Q: The target is HPr family phosphocarrier protein, from unclassified Oscillospiraceae, and the binder is a nanobody. Residues are numbered straight along each chain.

Target sequence: MEMKIRLATVQDAAMFVTKMENIAGDADLKLGSRTVDAKSLIGVLQLGVGQETVLDIHSDQEGERMKDVLKAYIV
Starting nanobody: QVQLVESGGGLVQAGGSLRLSCAASGYSISDFFIGWYRQAPGKERELVAGILIDIDRSYYADSVKGRFTISRDNAKNTVYLQMNSLKPEDTAVYYCAAQSTYVNDFPYWGQGTQVTVSS

Here is the predicted structure of the unmutated complex.
Amino acid sequence: MEMKIRLATVQDAAMFVTKMENIAGDADLKLGSRTVDAKSLIGVLQLGVGQETVLDIHSDQEGERMKDVLKAYIV
Amino acid sequence: QVQLVESGGGLVQAGGSLRLSCAASGYSISDFFIGWYRQAPGKERELVAGILIDIDRSYYADSVKGRFTISRDNAKNTVYLQMNSLKPEDTAVYYCAAQSTYVNDFPYWGQGTQVTVSS
């Protein structure tokens, strides 16, 4: 399941990663051709903050559950 | 205005150690994420280690986990990167950068320090 998100600050990125640690399965954060592990703060910050990115939660069940949890970041 | 000065780079044999310093001046770094980036010739700059100063929590890329340790000295307004078990693949210019934790603003960058690991 894919959704567009923006993490405005380093604090937002850190809170996002904390929330992502609770999902089963893999999740990726994508910017153009770059892909990083959405569960890794170093990976997420490698893309930089403030940019529109695509979150890909590999489990559709987890993705649906996370829509409400992540709604502050969804653009 | 924050100014960052890196030091501690040099030439070292594989398996050796170096400690890099990132000294901040002008303002306290307490509301910043301090990251160590590296850039090898022909490669993109990559974030390898970082610290959220206000909660004193450190983060590492998988490629350096267990070998590199980030720390700080508040009295000196300085962040350190202890690099152990160095490999030729660690050869790069190392930069520290200060990114505001709470505001979306441009990072402050140091000028970089060269680390060369010979086999």

Every structure and every verdict here is a prediction model's reading of the interface, not a laboratory measurement. The first mutant combines Y59I, Q99T and S100V. In the starting design, Y59 in CDR2 lies against the target's L41 and I42, Q99 in CDR3 rests on the target's V10, and S100 only grazes V10. Does this triple mutation hurt the nanobody's binding?

A: Yes, predicted binding is hurt badly, and the starting design remains the incumbent. The model finds no placement it trusts for the mutant, so there are no new contacts to read. Nothing shows which of the three mutations is responsible.

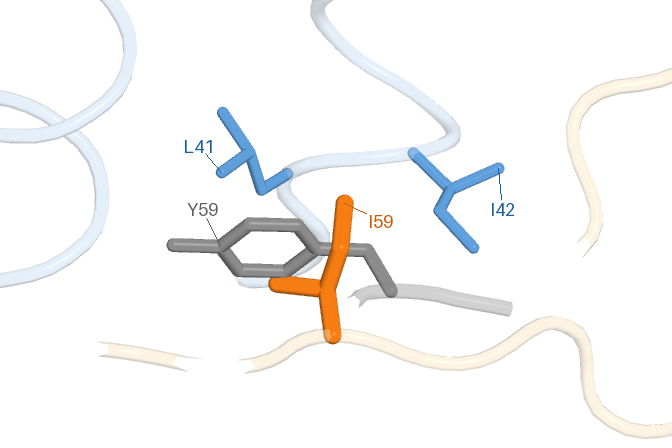
The Y59I mutation beside target residues L41 and I42, with the old side chain in gray, the new one in orange and the target in blue. These views use one predicted model apiece and draw its polar contacts as dashes; a bond that most other predictions lack is treated as absent in the text.

Q: The next mutant carries I34V, Q99L and T101R. I34 in CDR1 has no steady contact with the target, and Q99 sits on V10. T101 in CDR3 touches Q11 and shares backbone-to-backbone hydrogen bonds with V10 and Q11. Does the mutant gain or lose affinity compared with the incumbent?

A: It is predicted to lose a great deal of affinity, so the incumbent stands. Again the model commits to no clear pose. T101R puts a long, charged side chain where a small one sat, which may be part of the trouble, but the three mutations can't be separated.

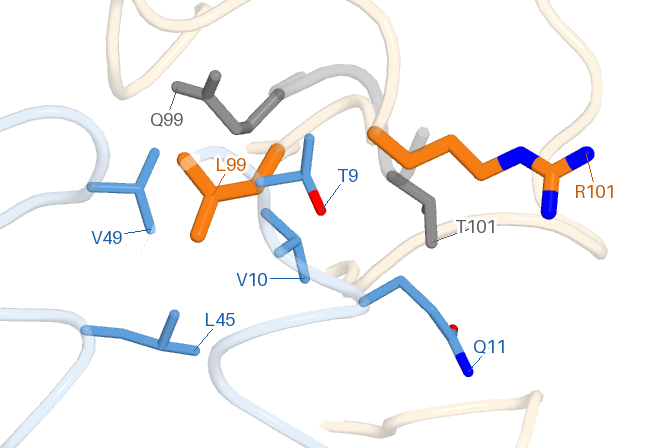
The Q99L and T101R mutations, drawn with target residues T9, V10, Q11, L45 and V49.

Q: Now Y59L with S100R. Y59 still covers L41 and I42 on the target, and S100 is still at the margin of V10. Do these mutations affect how the nanobody binds?

A: They seem to: binding is predicted to improve, and the pair becomes the incumbent. L59 keeps the contact with L41 and I42, R100 stays at the edge of V10, and the unchanged T101 now also touches V10. Leucine is a nonpolar match for L41 and I42, which probably suits this patch, though the gain belongs to the pair and not to either mutation alone.

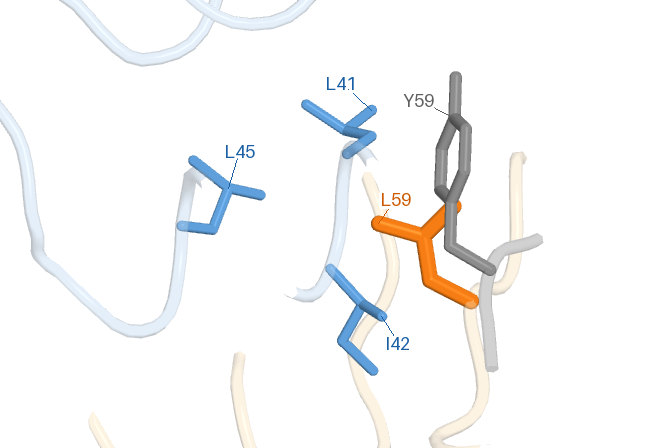
The Y59L mutation beside target residues L41, I42 and L45.

Q: The following mutant puts two original residues back, L59Y and R100S, and adds T101V. In the incumbent, L59 covers L41 and I42, R100 skims V10, and T101 touches V10 and Q11 while its backbone bonds to both. Does this mutant bind more tightly than the incumbent?

A: No, it is predicted to bind far less tightly, and none of the three is kept. The model gives no dependable pose, so the contacts can't explain the drop. Two of the mutations undo the last improvement, but whether they or T101V do the damage is left open.

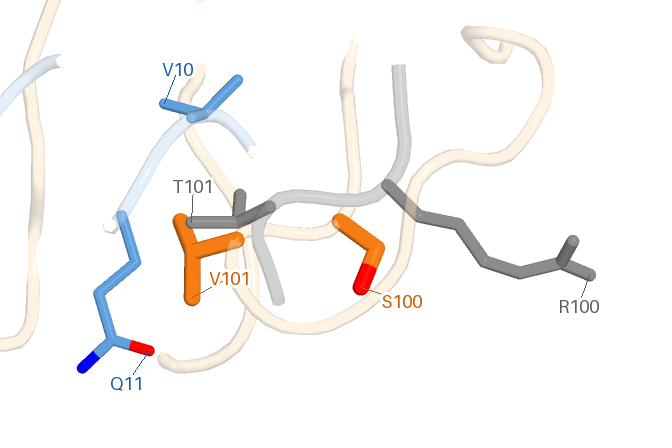
The R100S and T101V mutations near target residues V10 and Q11.

Q: L52F is a single mutation. L52, in CDR2, makes only light contact with the target's V10. Does a larger aromatic ring there hurt binding?

A: No, predicted binding is essentially unchanged, so the incumbent keeps L52. F52 reaches both V10 and L41, but T101 loses its contact with V10 and N104 loses its contact with A8. The new contacts probably just offset the lost ones.

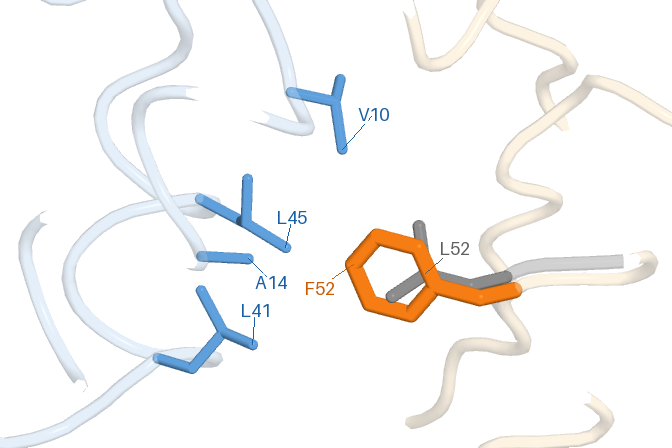
The L52F mutation, drawn with target residues V10, A14, L41 and L45.

Q: Position 52 changes again in L52I, S58A and T101V together. L52 grazes V10, S58 in CDR2 has no steady contact, and T101 holds V10 and Q11 through both side chain and backbone. Does the mutant gain or lose affinity against the incumbent?

A: It is predicted to gain affinity, and all three mutations carry forward. I52 now sits firmly against V10, A58 still has no steady contact, and V101 keeps every contact T101 had, backbone hydrogen bonds included. Nonpolar side chains at 52 and 101 plausibly suit V10, but the three share the credit.

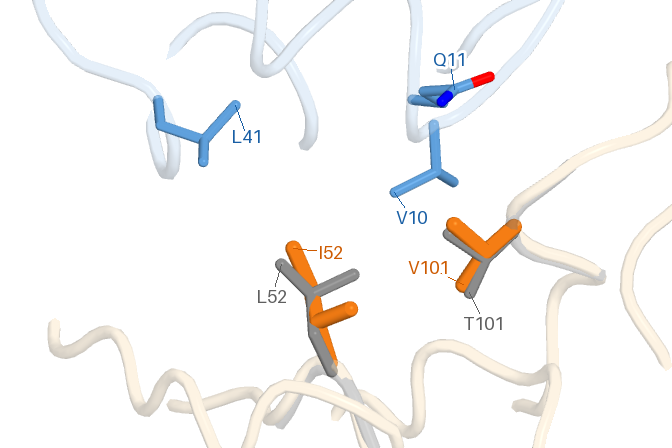
The L52I and T101V mutations beside target residues V10, Q11 and L41.

Q: Next is Y102E alone. Y102, in CDR3, lies against the target's Q11. Does swapping its ring for a negative charge affect binding?

A: It seems to: binding is predicted to weaken sharply, and the incumbent keeps Y102. E102 still touches Q11, so the contact list doesn't account for the size of the loss. The likeliest reason is that the aromatic ring is gone.

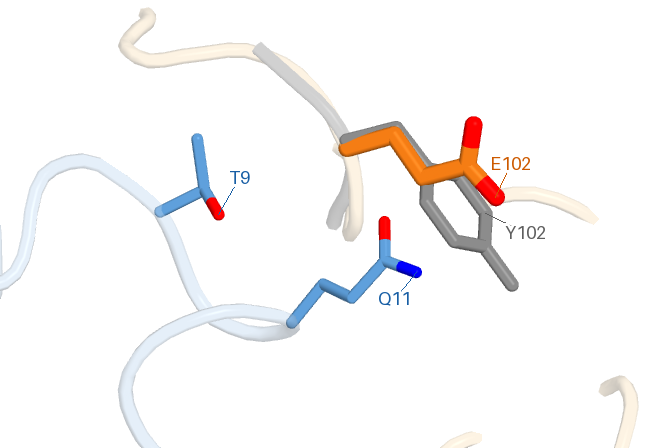
The Y102E mutation near target residues T9 and Q11.

Q: F33Y is also a single mutation. F33, in CDR1, nestles against V10 and L45 on the target. Does the tyrosine mutant bind more tightly than the incumbent?

A: No, far less tightly by prediction, so F33 stays. Y33 touches the same two residues, V10 and L45. What changes is a polar hydroxyl group added beside two nonpolar side chains, and that probably costs more than it returns.

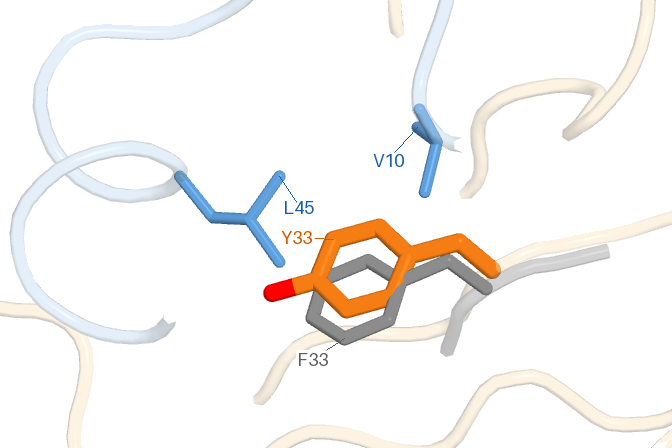
The F33Y mutation beside target residues V10 and L45.

Q: Y102 comes up again, this time as Y102R with V103L. Y102 rests on Q11, and V103, also in CDR3, has a faint contact with T9 on the target. Does the pair hurt binding?

A: Yes, binding is predicted to be worse, and the incumbent is unchanged. R102 still meets Q11, and L103 lightly touches A8 as well as T9. Losing the ring at 102 may again be the cost, although V103L can't be cleared.

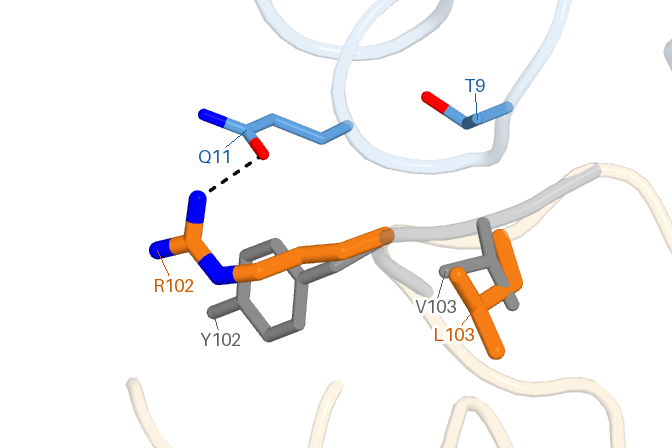
The Y102R and V103L mutations near target residues T9 and Q11.

Q: N104E changes one residue near the end of CDR3. N104 sits against the target's A8. Does giving it a negative charge raise or lower affinity relative to the incumbent?

A: It raises it, by prediction, and N104E joins the incumbent. E104 gives up A8 and forms a salt bridge with the target's R6, while the unchanged Q99 gains a contact with V49. Opposite charges meeting at R6 are the likely source of the gain, and here the mutation stands alone.

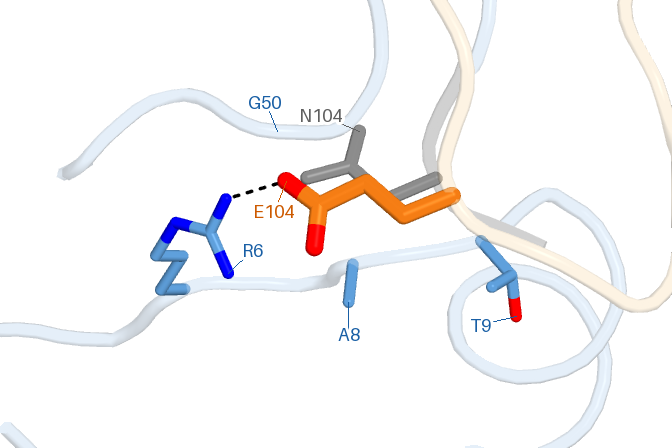
The N104E mutation, drawn with target residues R6, A8, T9 and G50.

Q: With E104 in place, Y102N is tried by itself. Y102 still lies on Q11. Does the smaller, polar asparagine affect binding?

A: It appears to: predicted binding weakens, and Y102 is retained. N102 has only slight contact with T9 and Q11, and Q99 loses V49. The framework residue R45 gains a hydrogen bond from its backbone to Q46, but that doesn't make up the difference. A smaller side chain with no ring probably covers Q11 less well.

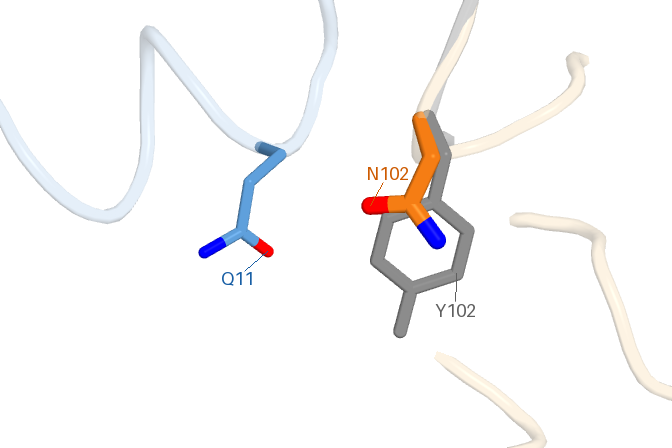
The Y102N mutation beside target residue Q11.

Q: R100D and V103F come together next. R100 makes marginal contact with V10, and V103 does the same with T9. Does this mutant bind more tightly than the incumbent?

A: No, it is predicted to bind much less tightly, and neither mutation is kept. The model has no settled pose to offer, so no contacts explain the fall. R100D reverses a charge and V103F adds bulk, and either could matter.

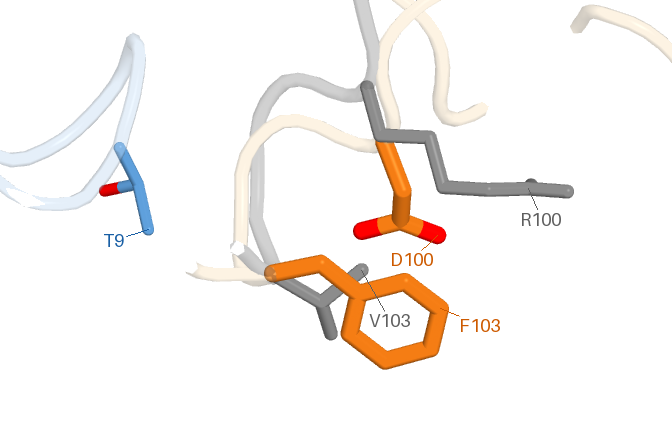
The R100D and V103F mutations, drawn with target residue T9.

Q: Another triple: R57W, V101L and E104A. R57 in CDR2 brushes A14 and L41 on the target, V101 holds V10 and Q11 with side chain and backbone, and E104 pairs with R6. Does the set hurt binding?

A: Yes, severely, according to the prediction, and the incumbent stays as it is. No reliable pose emerges. E104A removes the negative charge that meets R6, which is a plausible part of the loss, but the other two mutations may contribute.

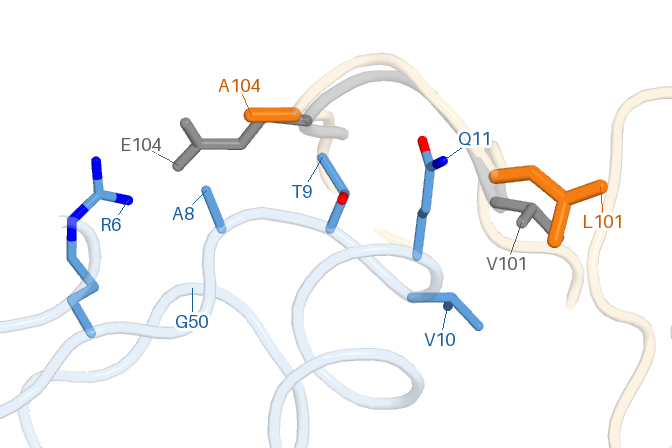
The V101L and E104A mutations, drawn with target residues R6, A8, T9, V10, Q11 and G50.

Q: Then L59Y with V101R. L59 covers L41 and I42, while V101 touches V10 and Q11 and shares backbone hydrogen bonds with both. Is affinity gained or lost compared with the incumbent?

A: Much of it is lost, by prediction, so both mutations are dropped. This time the pose is readable. Y59 still covers L41 and I42. R101 touches V10 and has hydrogen bonds to T9 and Q11, but its backbone bond with V10 is gone. R45 gains a backbone hydrogen bond to Q46, while L47 loses its side-chain contact with Q46 and Q99 loses V49. A charged side chain probably suits V10 less than valine does, though L59Y shares the blame.

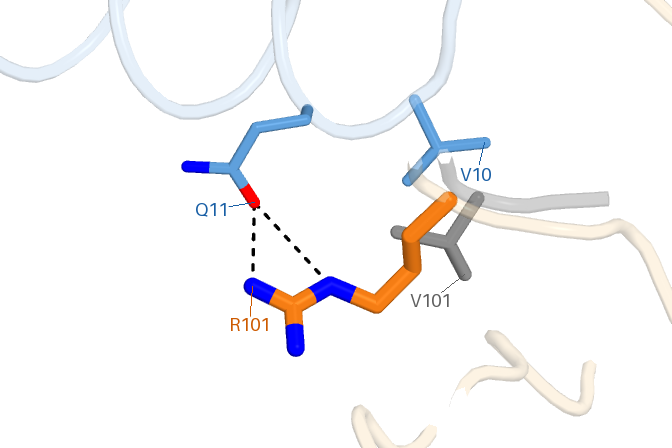
The V101R mutation beside target residues V10 and Q11.

Q: Q99Y, V103S and E104D are made together. Q99 touches V10 and V49, V103 skims T9, and E104 holds its salt bridge with R6. Does this mutant's binding change?

A: It seems to, and strongly for the worse by prediction, leaving the incumbent in place. The model can't place the mutant with confidence. E104D keeps the charge on a shorter side chain, which may reach R6 less well, but nothing isolates it from the other two.

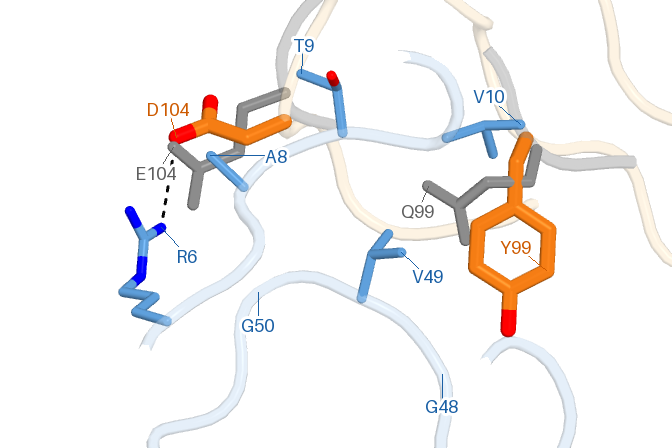
The Q99Y and E104D mutations, drawn with target residues R6, A8, T9, V10, G48, V49 and G50.

Q: F33M returns to CDR1 with a flexible, nonpolar side chain. F33 still sits against V10 and L45. Does the methionine mutant bind more tightly than the incumbent?

A: No, the prediction is far weaker binding, and F33 remains. No trustworthy pose comes with it, so the new contacts are unknown. Methionine is nonpolar too, so the missing aromatic ring is the likelier problem.

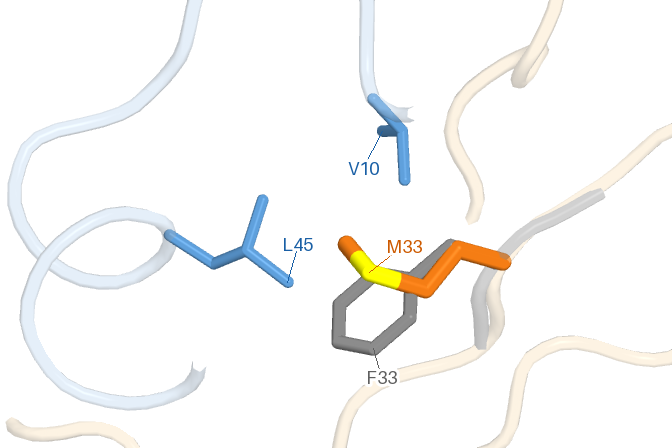
The F33M mutation laid onto the earlier design's pose, beside target residues V10 and L45.

Q: The next mutant joins Q99E, R100H and Y102R. Q99 touches V10 and V49, R100 is at the edge of V10, and Y102 rests on Q11. Does it hurt binding?

A: Yes, predicted binding is worse, and the incumbent holds. E99 keeps V10 but loses V49, H100 still only grazes V10, and R102 still meets Q11. Elsewhere, E104 gains A8 while V101 loses its side-chain contact with V10. The thinner contact with V10 and V49 may explain the loss, but not which mutation causes it.

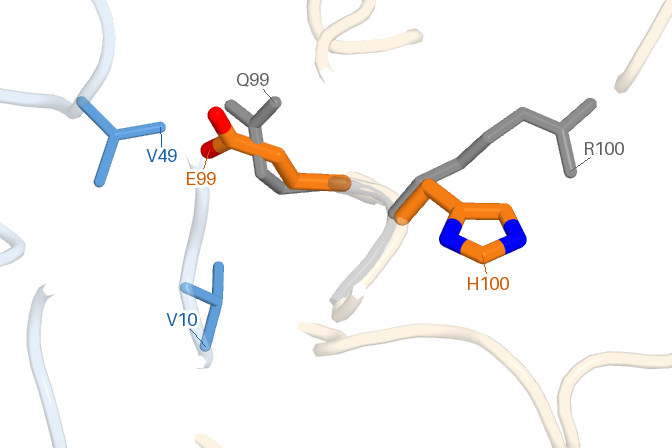
The Q99E and R100H mutations near target residues V10 and V49.

Q: Which design finishes as the best, and how does it differ from the start?

A: It is the incumbent that took in N104E. It carries L52I, S58A, Y59L, S100R, T101V and N104E, and it is predicted to bind far better than the starting design, with a confidently modelled interface.

Final nanobody: QVQLVESGGGLVQAGGSLRLSCAASGYSISDFFIGWYRQAPGKERELVAGIIIDIDRALYADSVKGRFTISRDNAKNTVYLQMNSLKPEDTAVYYCAAQRVYVEDFPYWGQGTQVTVSS

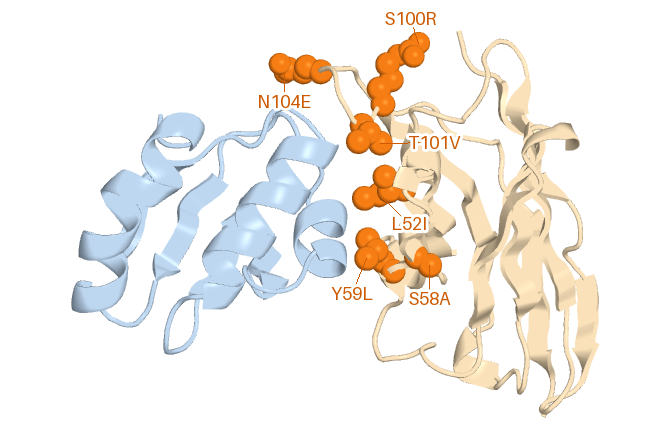
The whole final complex, with the target in pale blue, the nanobody in pale orange and the side chains that differ from the start as orange spheres.

Q: What does this target want from a binder?

A: The predictions favor a nonpolar core with well-placed polar contacts around it. F33 is the clearest core position: it meets V10 and L45, and both tyrosine and methionine fail there as single mutations. So keep the aromatic ring and avoid adding a hydroxyl.

Around it, L59 covers L41 and I42, I52 meets V10, and L47, never mutated, reaches I42, L45 and Q46. Leucine at 59 and isoleucine at 52 both arrive with other mutations, so their own shares are uncertain. Phenylalanine at 52, tested alone, is neutral.

In CDR3, V101 pairs its backbone with V10 and Q11 while its side chain touches both. Valine is in the best design but also in one failed combination, and arginine and leucine appear only in failed ones. A compact nonpolar residue is therefore a reasonable choice, not a proven one. Y102 should stay aromatic against Q11: glutamate and asparagine each lose alone, and arginine loses in both of its combinations. Q99 is best left alone, since every mutant that changes it loses, always in company.

Charge pays off at the edge. E104 facing R6 is the one gain traced to a single mutation, and the mutants that shorten or remove that acid lose, though other changes come with them. E44, never mutated, forms a second salt bridge, with R34. A new binder should offer acids to those two arginines, keep polar groups away from V10 and L45, and treat position 100 as unsettled, because its contact is slight and it never changes alone.